Binder replacements at the interface with a DUF1569 protein

The target is a DUF1569 domain-containing protein from Planctomycetota.

Target sequence: MVTRRALTFDTLGAAARDAEHLLAAGYDRAGSWDLAQCLDHLAAWLTYPVSGFPRMPLLLRPLFALVRATLGRGMLNKYLREGMPAGKPTMPQSVGQPGGDPAAALGRFKAAAERFEAHAGDYLPSPLFGPLTRDEALKVQLAHAAHHLSFLVPKR

Starting binder sequence: HELSDEEVDELADLIGREYAKALRKFFSNEDDEEDRRFFDEFYEVVKELLRGLAALKKNPTKETAARALYYLRKLGEMLLILFYSGN

Predicted structure:
Amino acid sequence: MVTRRALTFDTLGAAARDAEHLLAAGYDRAGSWDLAQCLDHLAAWLTYPVSGFPRMPLLLRPLFALVRATLGRGMLNKYLREGMPAGKPTMPQSVGQPGGDPAAALGRFKAAAERFEAHAGDYLPSPLFGPLTRDEALKVQLAHAAHHLSFLVPKR
Amino acid sequence: HELSDEEVDELADLIGREYAKALRKFFSNEDDEEDRRFFDEFYEVVKELLRGLAALKKNPTKETAARALYYLRKLGEMLLILFYSGN
């Protein structure tokens, strides 16, 4: 069993370069996802603030609203300071297909990152954190990329 | 008149089960023990949050506030894992 890496990215380009290294060198998994799944998941979350978040089932929306209204800022600060919690389960709607082509997924990630950074105006509010400044939104994306890529350990 | 403790427990159990069912229906891909544990835990957290909120409304103290906040934080963490950081 391999151990997760400790990662921090200063830019989305750095995350893309890490993914390029994983692709070129191959990797072992500390978690359940392959590289294509990670990259497509990250691309989805880069796209949502620009183009729209998935609609939640009507029943669940009050729970999201409650968490956002009460804990959203505190969770954001904790997550940016300490990183995302590792968790189980794997839930599916934003995860790429297992066994997908990682080079194609890398292209989608890079394109999503470009659109995210080029977006003029405010990002759409996060379902969990509410409105984010551009700096906060980028920091969330960098922490999110570091979280998921940390489960992929490049072969020497 | 406010609801009795028994009525709160029954309502919290019902709502917790319905939220867990909705979450399972929306997010489940396959029957898996870790997914089942997550949905069972989600049920318990929603149930206990509702019981905690009812207790806080009935008797606002540091203790009832702390209990409600504990489950609210658990809920927030579960939603974060579900959408962002699951693996």

All structures and binding effects described here are computed, not measured.

Consider p.Leu79Phe + p.Phe83Tyr in the binder's third helix. Does the pair raise, lower, or preserve predicted binding? It preserves it. Phe79 keeps leucine's contacts with target Phe64, Val67 and Leu128 and adds Leu63, while Tyr83 keeps target Trp45, Met56 and Phe64 and adds Met91 and Pro127. Covering more of this greasy surface brings no evident benefit, so the start remains the parent sequence, the best design so far, on which the next trial builds.

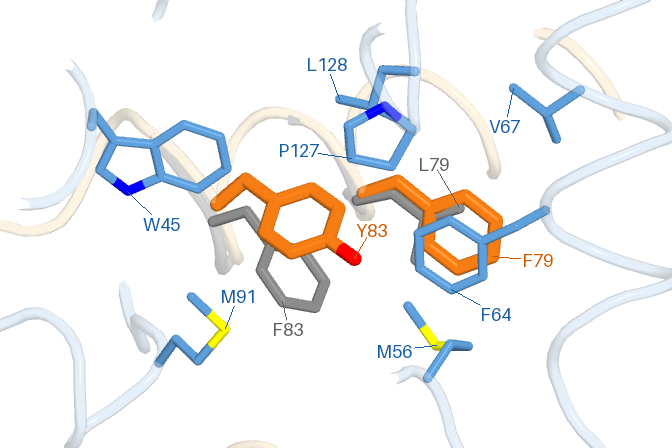
Binder p.Leu79Phe + p.Phe83Tyr near target Trp45, Phe64 and Leu128, with old side chains gray, new ones orange and target residues blue. Each close-up shows one of several predicted models, with close polar atoms joined by dashes; the text counts only contacts that most of the models share.

Is p.Phe83Leu harmful or helpful? Helpful, the prediction suggests. Leu83 gives up target Met56 but still rests against Trp45 and Phe64, and its backbone still hydrogen-bonds to Trp45. The contacts do not explain the gain, though a smaller aliphatic side chain may fit more easily beside these rings. Leu83 enters the parent sequence.

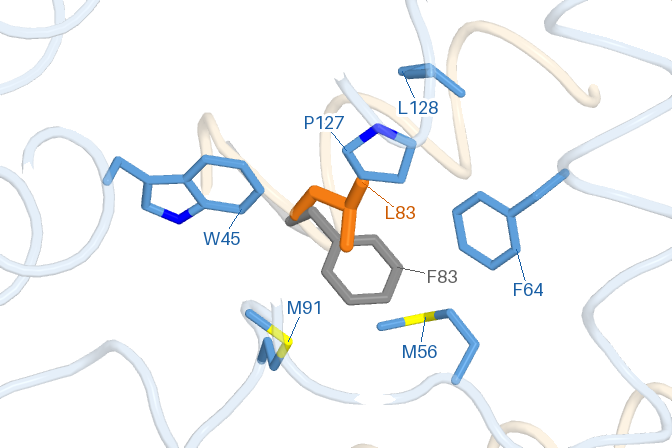
Binder p.Phe83Leu beside target Trp45, Met56 and Phe64.

Is the p.Ile81Trp + p.Ser85Asn variant a stronger binder than the parent sequence? No, it is predicted to be equivalent. Near the end of the third helix, Ile81 meets target Pro85, Gly87 and Lys88, whereas the larger tryptophan meets only Pro85. Asn85, polar like serine, retains hydrogen bonding to target His147 and the Pro85 backbone. Neither replacement is kept.

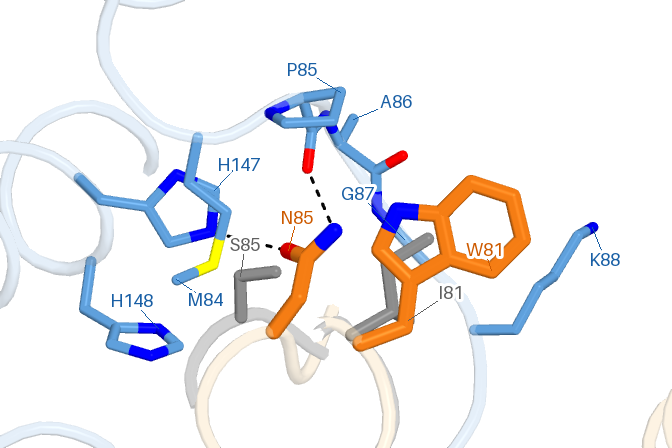
Binder p.Ile81Trp + p.Ser85Asn with target Met84, Pro85, Gly87 and His147.

What does p.Gly86Pro, in the binder's tail, do to binding? Predicted binding holds steady. Glycine's backbone hydrogen bonds to target Thr90 and His148 give way to contact between the proline ring and target Trp33. Nonpolar contact may offset the lost bonds, and the parent sequence retains glycine.

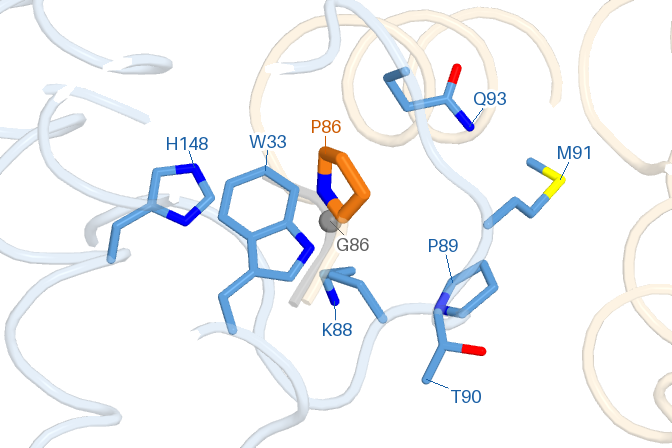
Binder p.Gly86Pro among target Trp33, Thr90 and His148.

Does p.Leu72Phe + p.Leu82Trp, in the third helix, help or harm? It appears to harm predicted binding. Phe72 adds target Val67 to Leu66, Thr70 and Leu71. Trp82 keeps a backbone hydrogen bond with target Met91 and spreads over Pro57, Phe64, Pro89 and Met91. Meanwhile, binder Phe26, Phe27 and Phe42 lose target Met56, Met91 and Leu63, respectively. The new rings may displace their neighbors, but this trial cannot assign blame to either, and both are dropped.

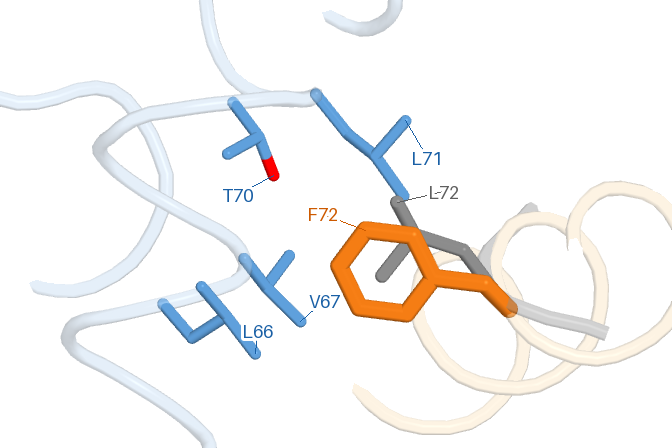
Binder p.Leu72Phe beside target Leu66, Val67, Thr70 and Leu71.

Does the p.Glu34Gln + p.Ser85Met variant bind more strongly than the parent sequence? No, its computed binding is similar. In the second helix, neutral Gln34 loses glutamate's salt bridge to target Lys88 and only grazes that residue. Met85 lies against target Met84, Pro85 and His147, trading serine's hydrogen bond to the Pro85 backbone for a backbone bond with target Gly87. The effects may be small or may cancel, and neither replacement is retained.

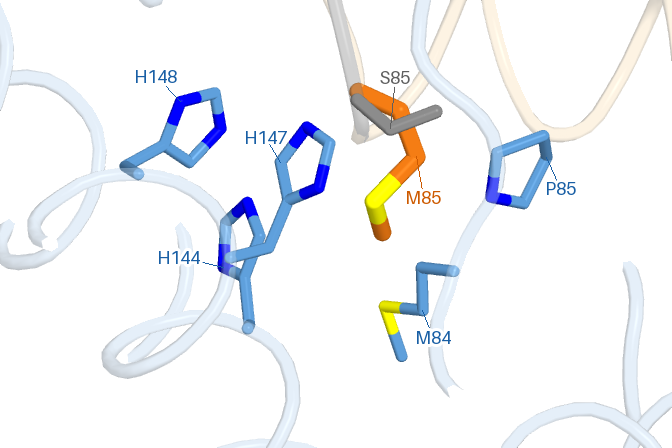
Binder p.Ser85Met near target Met84, Pro85 and His147.

Consider p.Leu82Trp + p.Leu83Thr. Does binding rise, fall, or hold? It is predicted to hold. Trp82 again reaches across the target, including Pro57, Leu60 and Phe64, and binder Phe26 and Phe27 again lose target Met56 and Met91. Thr83 maintains leucine's contacts with target Trp45 and Phe64. Tryptophan is thus tolerated here, perhaps because threonine leaves it room, or because the earlier penalty involves Phe72. The parent sequence is unchanged.

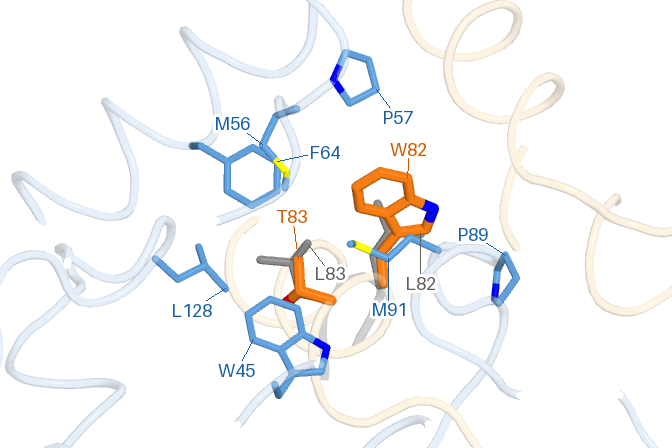
Binder p.Leu82Trp + p.Leu83Thr with target Trp45, Pro57, Phe64 and Met91.

Is p.Tyr19Ser + p.Asn87Gln harmful or helpful? Helpful, according to the computation. In the first helix, Ser19 loses tyrosine's hydrogen bond to the target Leu59 backbone and scarcely reaches Leu59, Leu60 or Leu63, while binder Phe42 picks up target Leu60. In the tail, Gln87 stays against target Phe151, gains side-chain contact and a backbone hydrogen bond with Trp33, and hydrogen-bonds through its side chain to His148 and the Ser32 backbone. Glutamine's extra methylene plausibly brings the amide within reach of these partners, although the trial isolates neither replacement. Both are carried forward.

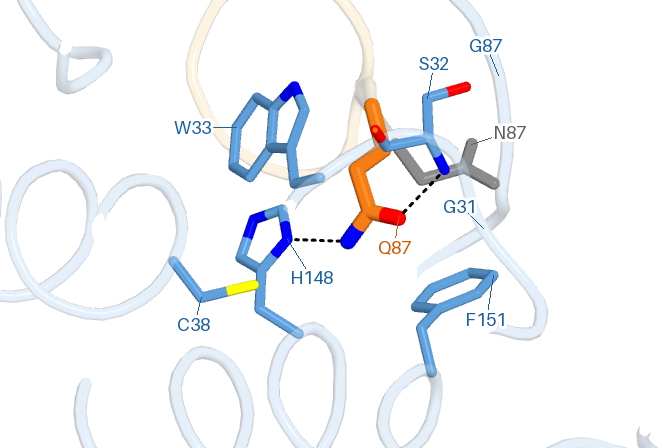
Binder p.Asn87Gln among target Ser32, Trp33, His148 and Phe151.

Is the p.Phe38Tyr + p.Leu72Val variant a stronger binder than this parent sequence? No, it is modelled as equivalent. Tyr38, in the second helix, touches target Lys88 and Pro89 as phenylalanine does, with no new hydrogen bond to the target. The shorter Val72 holds target Leu66 and Leu71 but loses Thr70, suggesting that this contact is dispensable. Neither is adopted.

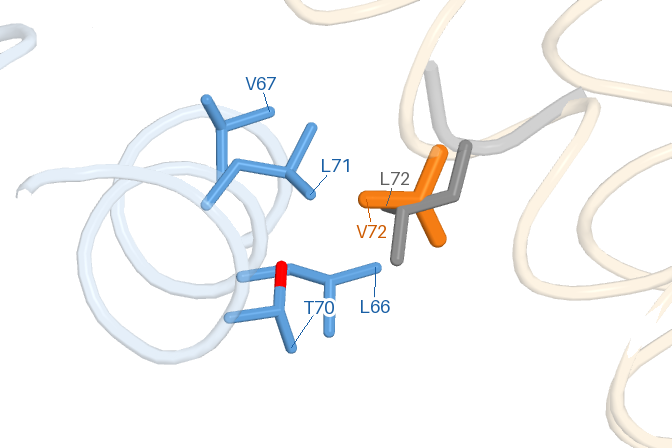
Binder p.Leu72Val beside target Leu66, Thr70 and Leu71.

Take p.Leu83Met. Does it raise, lower, or preserve binding? It is expected to preserve it. Flexible methionine adds target Met56 to the contacts that leucine now makes with Trp45, Phe64 and Met91, and the backbone bond to Trp45 persists. Reaching Met56 seems to offer little in itself, and leucine stays.

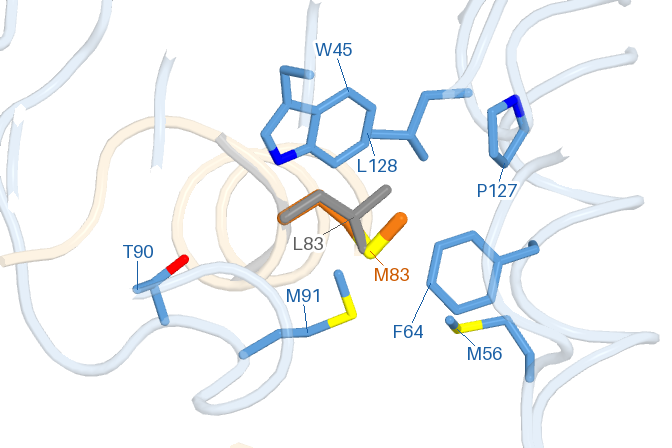
Binder p.Leu83Met with target Trp45, Met56, Phe64 and Met91.

Does p.Leu82Thr help or harm? Neither, judging by the prediction. The smaller, polar threonine loses contact with target Pro89 but retains the backbone hydrogen bond with Met91, an interaction that needs no particular side chain. The parent sequence keeps Leu82.

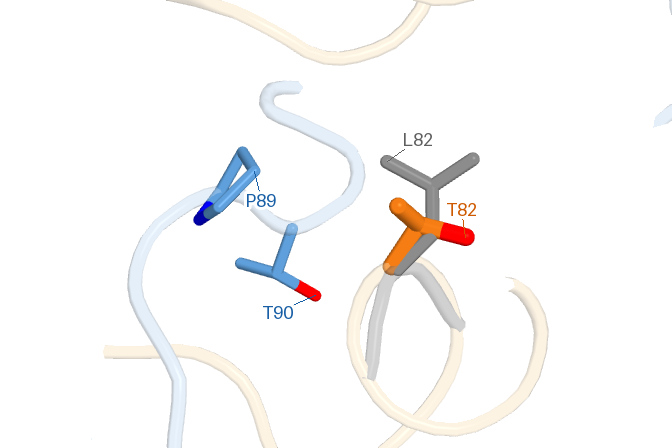
Binder p.Leu82Thr next to target Pro89 and Thr90.

Does p.Leu83Val make a stronger binder than the parent sequence? No, the two are predicted to be comparable. Valine preserves the contacts with target Trp45, Phe64 and Met91 and also meets Leu128. This site appears to accept several aliphatic shapes about equally, and valine is not carried forward.

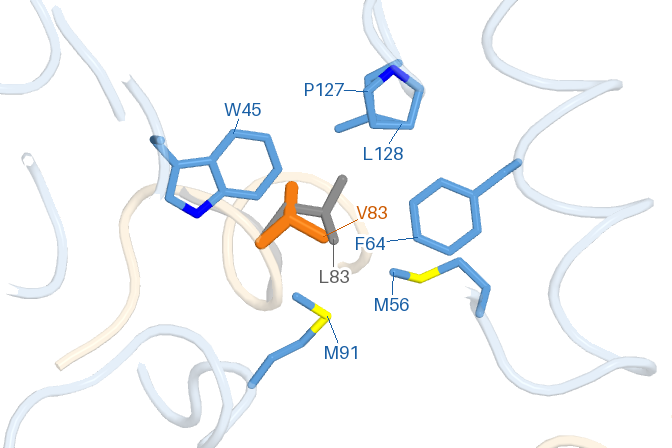
Binder p.Leu83Val near target Trp45, Phe64, Met91 and Leu128.

Consider p.Ser85Asn on its own. Does binding go up, go down, or stay level? It stays level in the prediction. Asn85 keeps serine's contacts with target Met84 and His147 and its hydrogen bond to the Pro85 backbone, while its own backbone bonds to target Gly87 instead of His147. This looks like an even exchange, and serine remains.

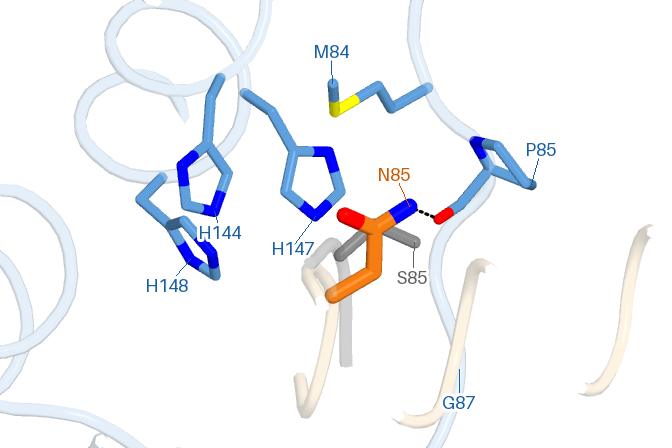
Binder p.Ser85Asn with target Met84, Pro85, Gly87 and His147.

Is p.Leu23Ala + p.Leu82Met harmful or helpful? Apparently helpful, as predicted binding improves. Ala23, in the first helix, still touches target Leu60 despite its size. Met82 loses target Pro89, keeps the backbone bond with Met91 and gains one to Thr90, as binder Gly86 loses its own to that residue. Binder Val46 now meets target Leu63, and binder Gln87 forms a backbone bond with target Lys88. The interface may be settling differently, but neither replacement can be credited alone. Both join the parent sequence.

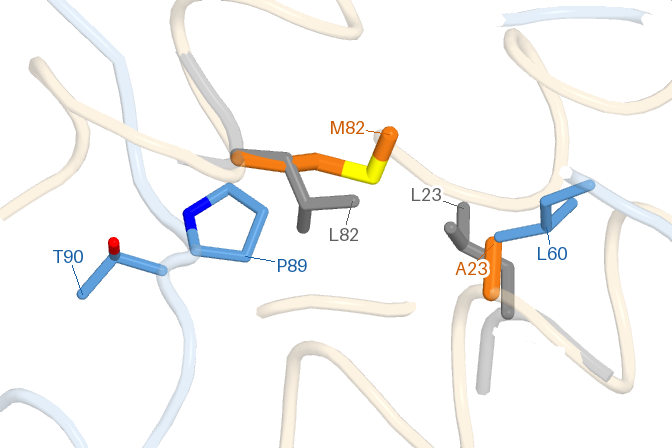
Binder p.Leu23Ala + p.Leu82Met with target Leu60, Pro89 and Thr90.

Is the p.Ser85Gly variant a stronger binder than the parent sequence? No, it is computed to be about equal. Glycine forfeits serine's side-chain interactions with target Met84, Pro85 and His147, yet its backbone still bonds to His147 and now also to target Gly87. Binder Met82 loses its backbone bonds to the target, while binder Phe27 gains one with target Thr90. The contacts do not clearly explain the tolerance, and serine is retained.

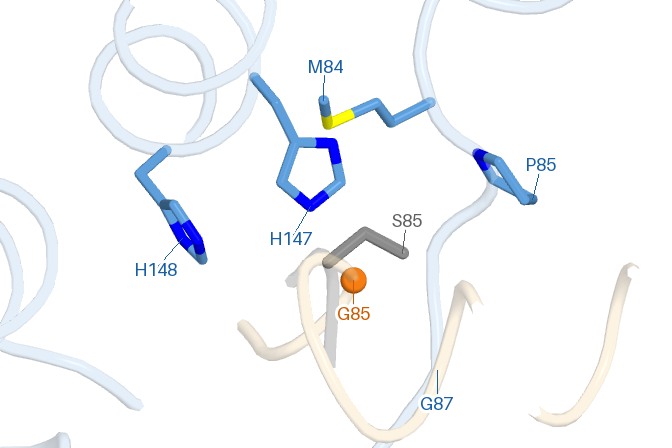
Binder p.Ser85Gly near target Met84, Pro85, Gly87 and His147.

The best design overall carries p.Tyr19Ser + p.Leu23Ala + p.Leu82Met + p.Phe83Leu + p.Asn87Gln. It is predicted to be far better than the start, and its interface is modelled with confidence.

Final binder sequence: HELSDEEVDELADLIGRESAKAARKFFSNEDDEEDRRFFDEFYEVVKELLRGLAALKKNPTKETAARALYYLRKLGEMLLIMLYSGQ

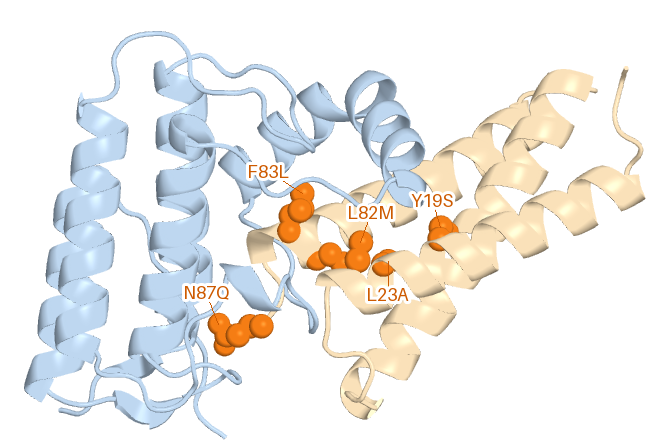
The whole final complex, with the target pale blue, the binder pale orange and side chains that differ from the start as orange spheres.

For this target, the predictions favor a hydrophobic third helix ending in a hydrogen-bonded tail. Binder Leu72, Leu75 and Leu79 cover the target's helical stretch from Leu63 to Leu71, while binder Leu80 and Ile81 meet target Pro85. Binder Phe26, Phe27, Phe38 and Phe42 extend the nonpolar face. Binder Tyr84 lies against target Trp45 and Phe129, with its backbone bonded to target His41, His144 and His148, although its importance is inferred from contacts alone.

Among the binder positions varied, the predictions prefer leucine to phenylalanine at 83, with methionine or valine serving about as well as leucine. They favor glutamine's longer amide at 87 together with serine at 19, and flexible methionine at 82 together with alanine at 23. Position 85 tolerates serine, asparagine or glycine, and 86 accepts glycine or proline. The combination to avoid is phenylalanine at 72 with tryptophan at 82. More broadly, no variant that introduces a larger aromatic side chain improves predicted binding, so extra contact alone is a poor reason to add bulk.